The binder covered a mostly helical patch on a regulatory helix-turn-helix LysR family protein from Stella (the sequence may be just one domain). The patch combined the end of one helix, its adjoining turn and the face of a longer helix, with greasy side chains set among charged ones.

Target: MPSDEDAIRQQLRQRNLEAFRIVCETGSVTRAAERLKLSQPAVSQLIARIERSFGLRLFDRGLGRRLEATPAARALYLDVCRTLDAMARLEAAAVSLAKTRPAVKAGYGSDLSFYGD

Starting antibody Fv: VH: EVQLQESGPSLVKPSQTLSLTCSVTGDSITFGLWSWIRKFPGNKLEYMGYILSSGWTFYHPSLKSRISITRDTSKNQYYLQLNSVTTEDTATYYCARGLLDYWGQGTSVTVSS VL: DIVLTQSPATLSVTPGDSVSLSCRASQSISSYLHWYQQKSHESPRLLIKYASTLESGIPSRFSGSGSGTDFTLSINSVETEDFGMYFCQQFKTLPFTFGGGTKLEIK

Structure prediction before any mutation:
């Protein structure tokens, strides 16, 4: 049972979601760390923090060989994939809009569409 | 460039097992979600299921008793087994990546005596 | 399962016409819908992702709109290479499902 929706929101960062996705897909903190260019302890800490904040057991760590996704993690996996895709779509849209923006007007600067870089 | 290629028999007899291979190039099946879809005569598409390299699968409920999806990450391939086929399993079979952004060419399978 | 109903089943048009294809979901799927084109003897080709985002390499005469249960694929000024089958597909819940298709054919 999630006991604090604010704690869950704090863990909905892209890096946290990416780590969760890759551990689901590979069963491996090592492979997630390599893909994300993070240390294994950093990924392990991200996963542990997500589990505490969600109030859910997401991976089985019994013998410590390979992580296996629990039914709860499997249920969240598709939502996480779509969320990360939406973030990527937002980034692509912003990049595209930046390439098509008119040149920034010099001078008076009263127009809210004016953004200096 | 990501490419997926289905391979396997084009003719299977009723009651036998259909076995297909999806060979992936340009991406690693260690990551992501890897699917099988089929298209029946008459243009009806059915999502069959997926596998993650961790071994977790999803199967369409109507196929759950007959379907098996497996993988071999060292070959960068994943596989479909469909047991006890009937003529109603005649279809074009596709493998596809992720939320279905890349599809293989498809392989036509006929189930007939 | 979420049922996607596409209409019309067949749409006969002359090149240069503008057309709209409908896909209706049996329950809300937010914007989790893709549009595909499939020509004879080819695999499906992704046209529109997430209901309205044009896939890279797809001509700008294609566009998608809608959210929730009602979705539209629009083709502005149909060209001869556009004739073929069009499918919608939802990816909000498993199993993913497809519409029955709309055949776009020359009048």
């Amino acid at each position: 049972m999630p006991s604090d929706e604010d704690a869950i929101r704090q863990q909905l960062r892209q890096r946290n979601l990416e780590a969760f996705r890759i551990v689901c897909e590979t069963g491996s903190v090592t492979r997630a760390a390599e893909r994300l260019k993070l240390s294994q302890p950093a990924v392990s800490q991200l996963i542990a923090r997500i589990e505490r904040s969600f109030g859910l057991r997401l991976f089985d760590r019994g013998l410590g060989r390979r992580l296996e996704a629990t039914p709860a993690a499997r249920a969240l996996y598709l939502d996480v994939c779509r969320t990360l895709d939406a973030m990527a779509r937002l980034e692509a849209a912003a990049v595209s809009l930046a390439k098509t923006r008119p040149a920034v007007k010099a001078g008076y600067g009263s127009d809210l569409s004016f953004y200096g870089d | 460039e990501v490419q997926l290629q289905e391979s396997g028999p084009s003719l299977v007899k009723p009651s036998q097992t259909l076995s297909l291979t999806c060979s992936v190039t340009g991406d690693s099946i260690t990551f992501g979600l890897w699917s099988w879809i089929r298209k029946f005569p008459g243009n009806k598409l059915e999502y069959m299921g997926y596998i993650l390299s961790s071994g977790w699968t999803f199967y369409h409920p109507s196929l759950k008793s007959r379907i098996s999806i497996t993988r071999d990450t060292s070959k960068n391939q994943y596989y479909l087994q469909l047991n006890s086929v009937t003529t109603e399993d005649t279809a074009t079979y596709y493998c596809a990546r992720g939320l279905l952004d890349y599809w293989g060419q498809g392989t036509s399978v006929t189930v007939s005596s | 399962d979420i049922v996607l109903t596409q209409s019309p089943a067949t749409l006969s048009v002359t090149p240069g016409d503008s057309v709209s294809l409908s896909c209706r979901a049996s329950q809300s799927i937010s914007s989790y819908l893709h549009w595909y084109q499939q020509k004879s003897h080819e695999s499906p080709r992704l046209l529109i992702k997430y209901a309205s985002t044009l896939e890279s390499g797809i001509p700008s005469r294609f566009s998608g709109s809608g959210s929730g249960t009602d979705f539209t694929l629009s083709i502005n000024s149909v060209e001869t290479e556009d004739f073929g089958m069009y499918f919608c597909q939802q990816f909000k819940t498993l199993p993913f499902t497809f519409g029955g298709g709309t055949k776009l054919e020359i009048k």

HC and LC mark the antibody's heavy and light chains, and residues without either label belong to the target. Numbering is sequential along each chain. All structures and binding effects here are model predictions, so experiments might tell a different story. A script chose the swaps, and each step was compared with the best design so far, the template.

Step 1 changed HC Thr30 to Tyr and HC Trp56 to Glu. Here's the takeaway: predicted binding deteriorated sharply. HC Thr30, in CDR-H1, had rested against Arg31, while HC Trp56, in CDR-H2, had covered Ala69 and Arg74. The variant could not be docked reliably. Trading a broad ring for a flexible acid plausibly cost packing, even with an arginine nearby, but the bulkier HC Tyr30 may share the blame.

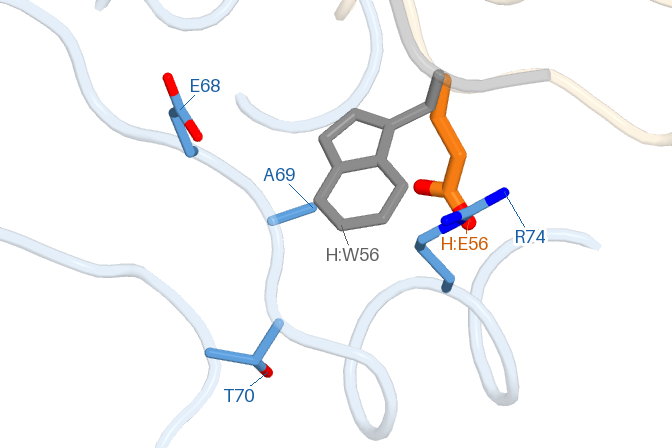
HC Trp56 to Glu overlaid on the earlier pose near Glu68, Ala69, Thr70 and Arg74, with the old side chain gray, the new one orange and the target blue. Dashes in these pictures mark polar contacts in a single prediction; the discussion ignores those that don't recur across predictions.

Step 2 changed LC Phe91 to Trp, which greatly weakened predicted affinity. This CDR-L3 residue had packed against Arg82 and hydrogen-bonded to it through its backbone. With Trp, no convincing complex emerged. My reading is that the larger ring did not fit where the backbone also had to stay close.

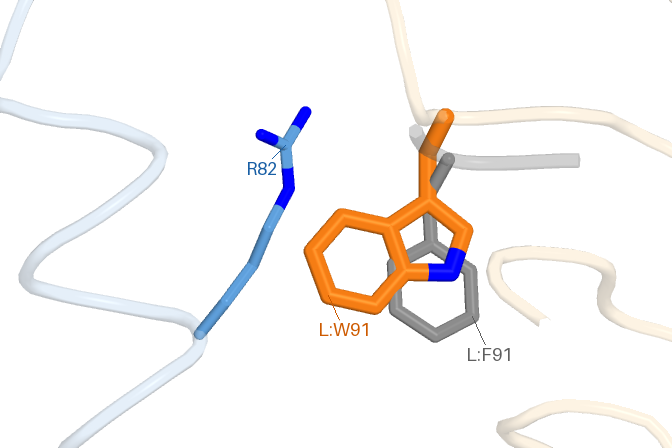
LC Phe91 to Trp beside Arg82.

Step 3 changed LC Tyr50 to Asn, and the modelled interaction was essentially preserved. The CDR-L2 tyrosine had hydrogen-bonded to Asp85 and lain against both Asp85 and Arg89. Asn kept only the Arg89 contact, suggesting that the bond to Asp85 was dispensable. With nothing gained, the template kept Tyr.

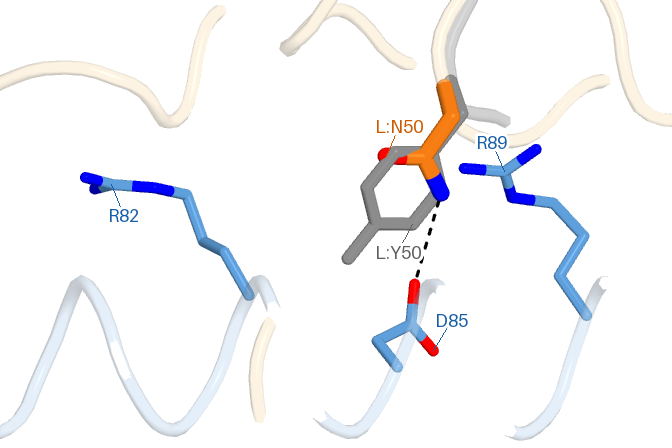
LC Tyr50 to Asn with Arg82, Asp85 and Arg89.

In step 4, with HC Leu52 to Ser, the binder was predicted to hold the target far less tightly. The leucine, in CDR-H2, had nestled against Glu25 and Tyr77, and the serine version found no dependable binding position. A short polar side chain probably could not replace that nonpolar filling.

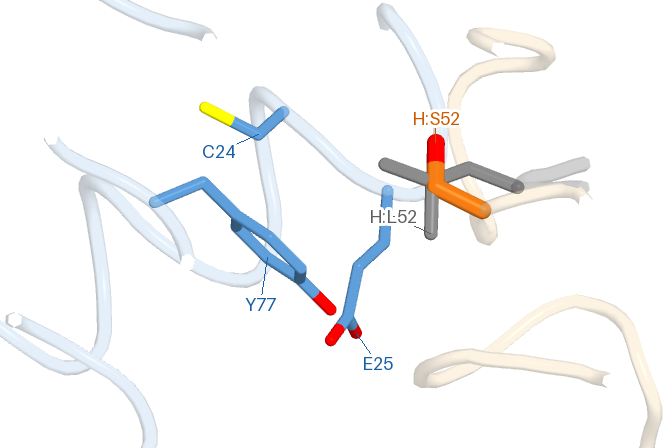
HC Leu52 to Ser overlaid on the earlier pose, with Cys24, Glu25 and Tyr77.

Step 5 changed HC Gly32 to Gln, and the model expected binding to rise. Both residues made the same backbone hydrogen bond from CDR-H1 to Glu25, and HC Thr30 actually lost its contact with Arg31, so the contacts don't explain the gain. Replacing a flexible glycine may have steadied the loop. This became the template.

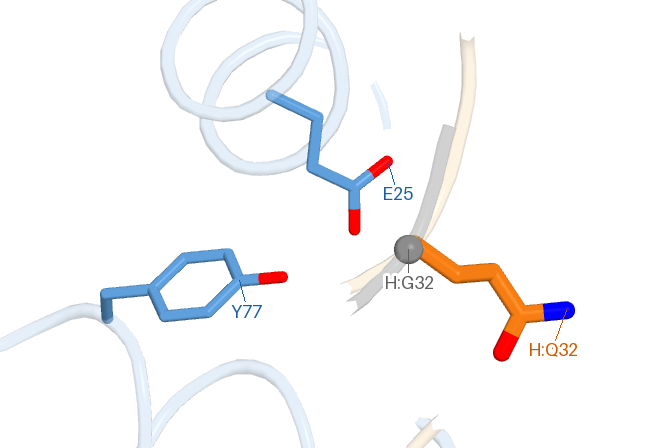
HC Gly32 to Gln near Glu25 and Tyr77.

Step 6 paired HC Trp56 to Tyr with LC Tyr50 to Phe, giving a much weaker predicted binder than the template. HC Trp56 had by then been touching Cys24, Ala69, Arg74 and Tyr77. The variant's placement was uncertain. Phe lacks the hydroxyl for bonding to Asp85, but step 3 had lost that bond harmlessly. I would suspect the smaller ring at HC 56, though the pair can't prove it.

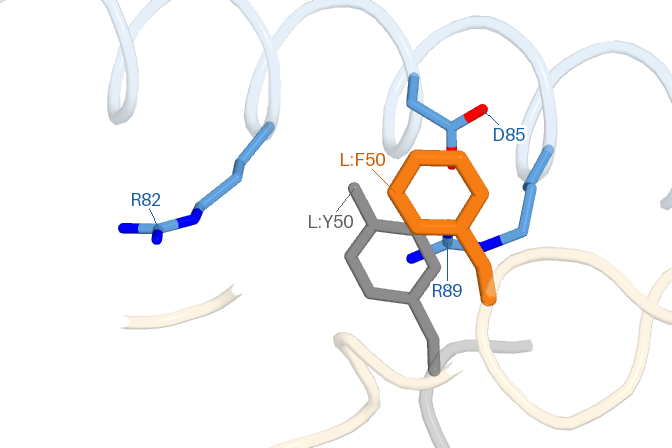
LC Tyr50 to Phe with Arg82, Asp85 and Arg89.

Step 7 changed HC Thr57 to Pro. The upshot was a steep drop in computed binding. The threonine had only grazed Arg74, yet the model could no longer settle on a complex. Proline restricts the backbone and removes its amide hydrogen, so it may have distorted CDR-H2 right next to HC Trp56.

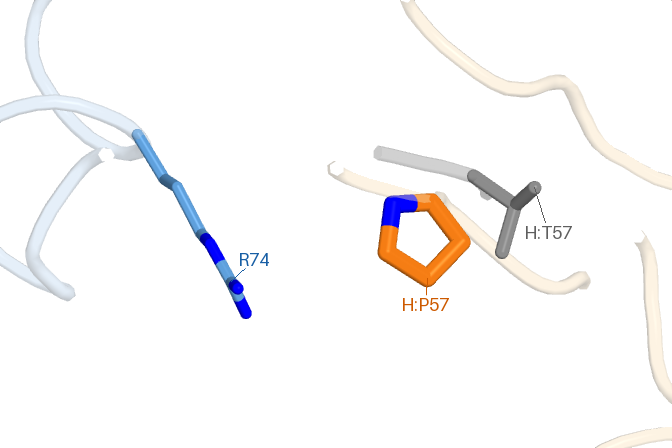
HC Thr57 to Pro near Arg74.

Step 8 combined HC Leu33 to Phe with LC Lys92 to Glu, which improved predicted affinity. In CDR-H1, the leucine had hardly reached Tyr77, whereas Phe packed against it. In CDR-L3, Glu kept the backbone hydrogen bond to Arg82, while nearby LC Leu94 lost a contact with Leu78. Better aromatic packing and a friendlier charge near Arg82 are both plausible reasons, although no salt bridge appeared and neither swap was tested alone. Both entered the template.

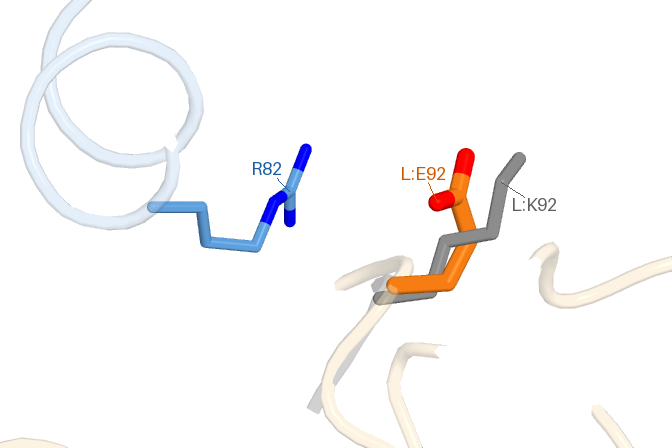
LC Lys92 to Glu beside Arg82.

Step 9 changed HC Phe31 to Ser and LC Phe91 to His, and the modelled interaction was severely weakened. HC Phe31 had spread across Ile22, Thr26 and Arg35, and LC Phe91 had sat on Arg82. No trustworthy arrangement remained. Both swaps replaced a hydrophobic ring with something smaller and more polar, so either could have been responsible.

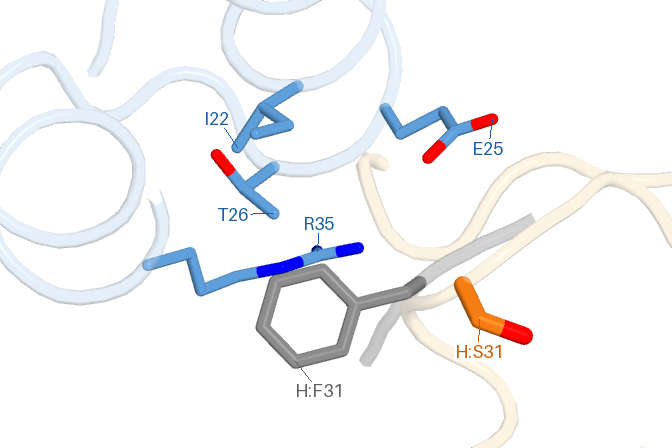
HC Phe31 to Ser with Ile22, Glu25, Thr26 and Arg35.

With HC Ser54 to Asp in step 10, the binder was expected to bind far less tightly. The CDR-H2 serine had hydrogen-bonded to the Cys24 backbone, made a backbone-to-backbone bond with Glu25 and touched Thr26. The Asp variant did not dock convincingly. A carboxylate cannot donate a hydrogen bond as a hydroxyl does, and it was probably unwelcome against backbone carbonyls.

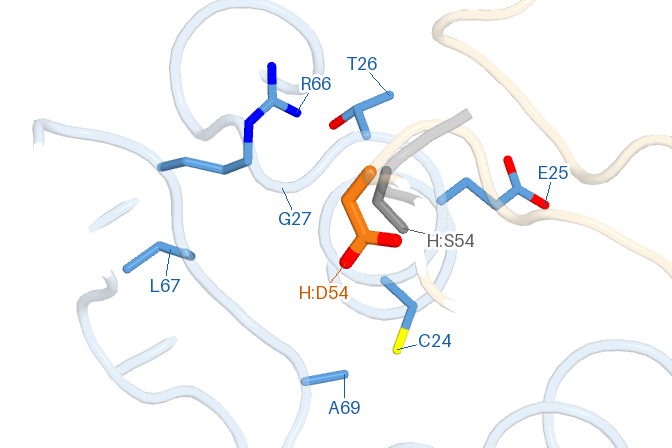
HC Ser54 to Asp near Cys24, Glu25, Thr26, Gly27 and Arg66.

For step 11, HC Thr30 to Ile plus LC Tyr50 to Leu, the model expected binding to fall a long way. In this template, HC Thr30 was back against Arg31, and LC Tyr50 still met Asp85 and Arg89. The variant's binding mode was unresolved. Both swaps put purely greasy side chains beside charged residues, which may have been the trouble, since polar Asn had been tolerated at LC 50.

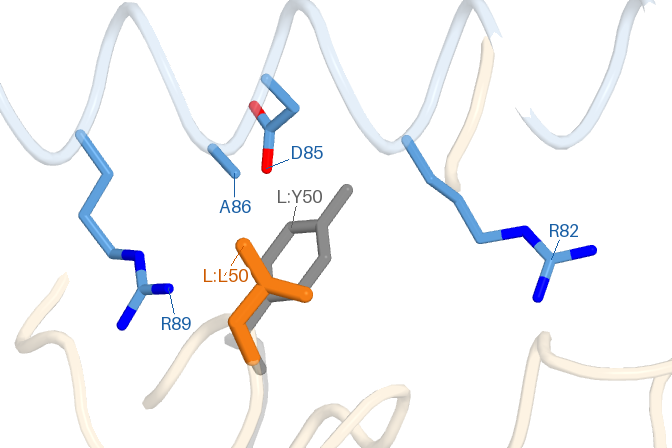
LC Tyr50 to Leu with Arg82, Asp85, Ala86 and Arg89.

Step 12, HC Trp56 to Asp with LC Glu92 to Ile, produced a far weaker binder by prediction. No reliable complex was found. Asp was presumably too small to cover the tryptophan's patch from Cys24 to Tyr77. LC Glu92 had bonded to Arg82 through its backbone, which Ile could do in principle, but its branching or missing charge may also have mattered.

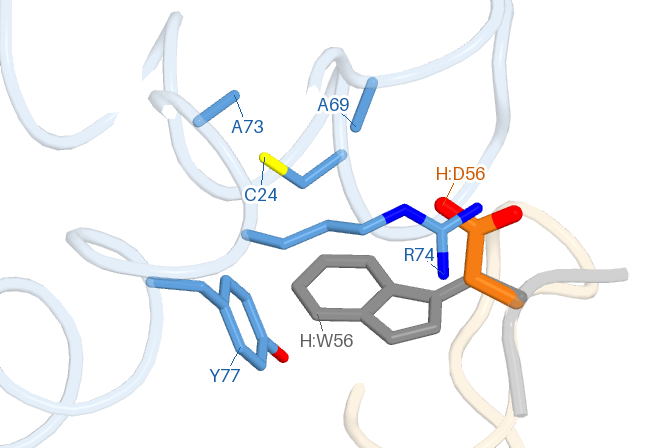
HC Trp56 to Asp overlaid on the earlier pose, with Cys24, Ala69, Ala73, Arg74 and Tyr77.

Step 13 changed HC Ser53 to Thr and LC Phe96 to Tyr. The takeaway here was that predicted binding deteriorated badly. HC Ser53, in CDR-H2, had been doubly hydrogen-bonded to the Glu25 backbone, and LC Phe96, in CDR-L3, had leaned on Leu78. The model was unsure where the variant sat. An extra methyl could have crowded the first site, and a hydroxyl could have suited the greasy second site poorly.

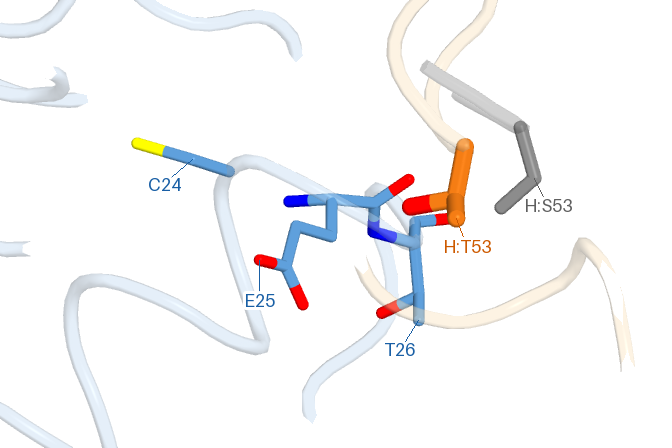
HC Ser53 to Thr overlaid on the earlier pose, with Cys24, Glu25 and Thr26.

Step 14 combined HC Phe33 to Tyr with HC Trp56 to Asp, which greatly reduced computed affinity. Both original rings had packed against Tyr77, and the variant had no credible docking. Every replacement of HC Trp56 had now accompanied a large loss, consistent with a need for its broad surface. Each came with a second swap, though, so the effect of HC Tyr33 stayed unknown.

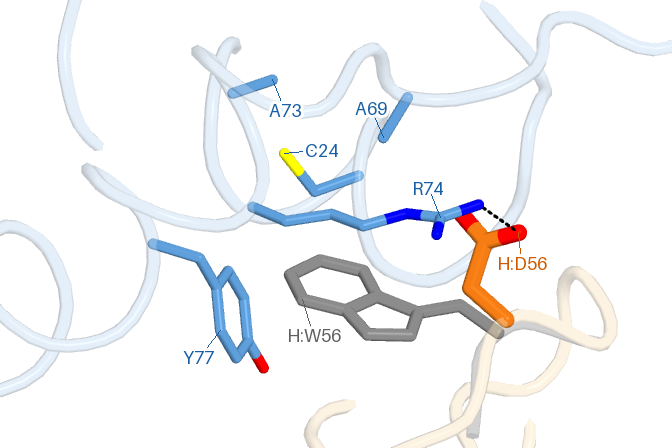
HC Trp56 to Asp with Cys24, Ala69, Ala73, Arg74 and Tyr77.

Step 15 tried HC Ser53 to Thr alone, and the modelled interaction was weakened. Thr kept the backbone-to-backbone bond with Glu25 but lost the second hydrogen bond, perhaps because its methyl turned the hydroxyl away. The loss was milder than in step 13, suggesting that LC Phe96 to Tyr had added to the damage there.

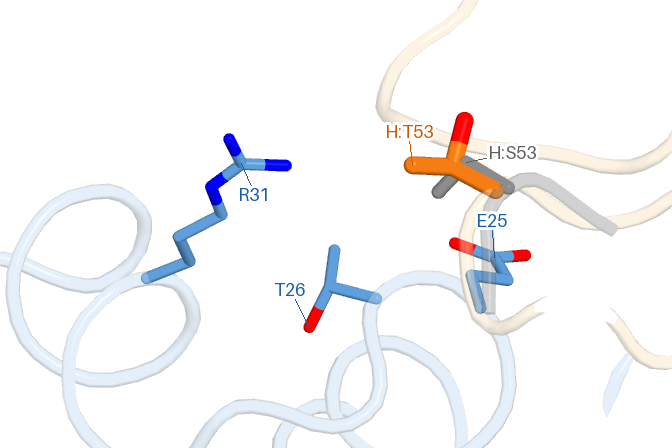
HC Ser53 to Thr near Glu25, Thr26 and Arg31.

In step 16, with HC Gln32 to Arg and HC Leu99 to Phe, the binder was predicted to bind more tightly. The CDR-H3 leucine had only skimmed Leu78, Arg82 and Asp85, whereas Phe settled against Leu78, Cys81 and Arg82. HC Phe33 and LC Leu94 also picked up Leu78, while LC Glu92 lost its bond to Arg82. HC Arg32 kept the backbone bond to Glu25 but brought a like charge near Arg35. Fuller packing around Leu78 looks the likelier benefit, though the swaps weren't separated. Both were kept.

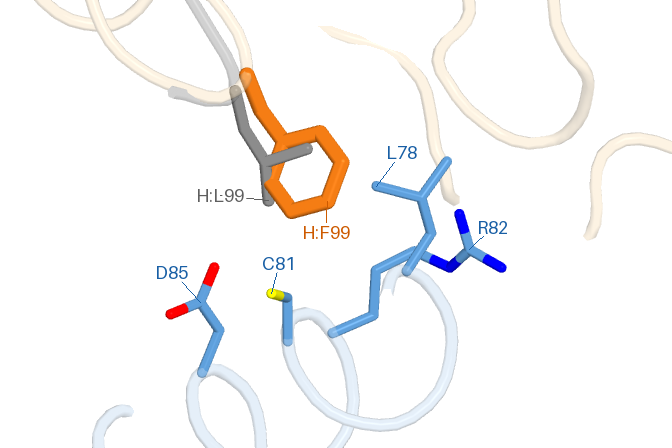
HC Leu99 to Phe with Leu78, Cys81, Arg82 and Asp85.

That template was the best design overall, with a confidently modelled interface and far better predicted binding than the start. Its net changes were HC Gly32 to Arg, HC Leu33 to Phe, HC Leu99 to Phe and LC Lys92 to Glu.

Final design: VH: EVQLQESGPSLVKPSQTLSLTCSVTGDSITFRFWSWIRKFPGNKLEYMGYILSSGWTFYHPSLKSRISITRDTSKNQYYLQLNSVTTEDTATYYCARGFLDYWGQGTSVTVSS VL: DIVLTQSPATLSVTPGDSVSLSCRASQSISSYLHWYQQKSHESPRLLIKYASTLESGIPSRFSGSGSGTDFTLSINSVETEDFGMYFCQQFETLPFTFGGGTKLEIK

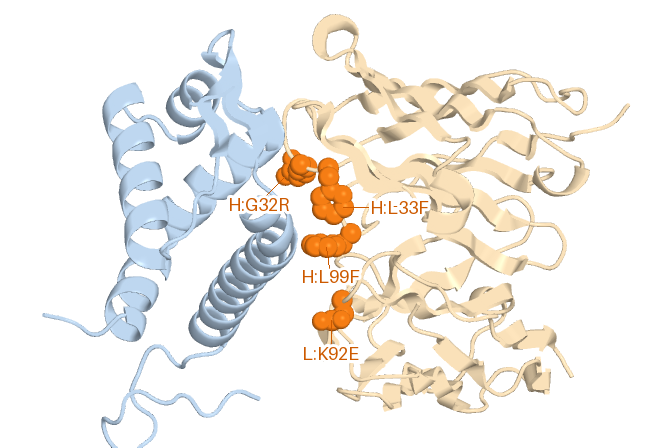
The whole final complex, with the target pale blue, the binder pale orange and the side chains that differ from the start as orange spheres.

For this target, the predictions favor small hydrogen-bonding residues at the Cys24 to Thr26 turn, namely Ser at HC 53 and 54, flanked by hydrophobic bulk from HC Phe31, HC Leu52 and HC Trp56. Along the longer helix, they favor nonpolar rings against Tyr77, Leu78, Cys81 and Arg82, supplied by Phe at HC 33, HC 99, LC 91 and LC 96. The case for several of these rings rests on paired swaps. There was more latitude at HC 32, which bonded through its backbone and carried Gln or Arg in improved designs, and at LC 50, where Tyr and Asn fared alike. The clearest things to avoid are Ser at HC 52, Thr at HC 53, Asp at HC 54, Pro at HC 57 and Trp at LC 91, each of which lowered predicted binding on its own.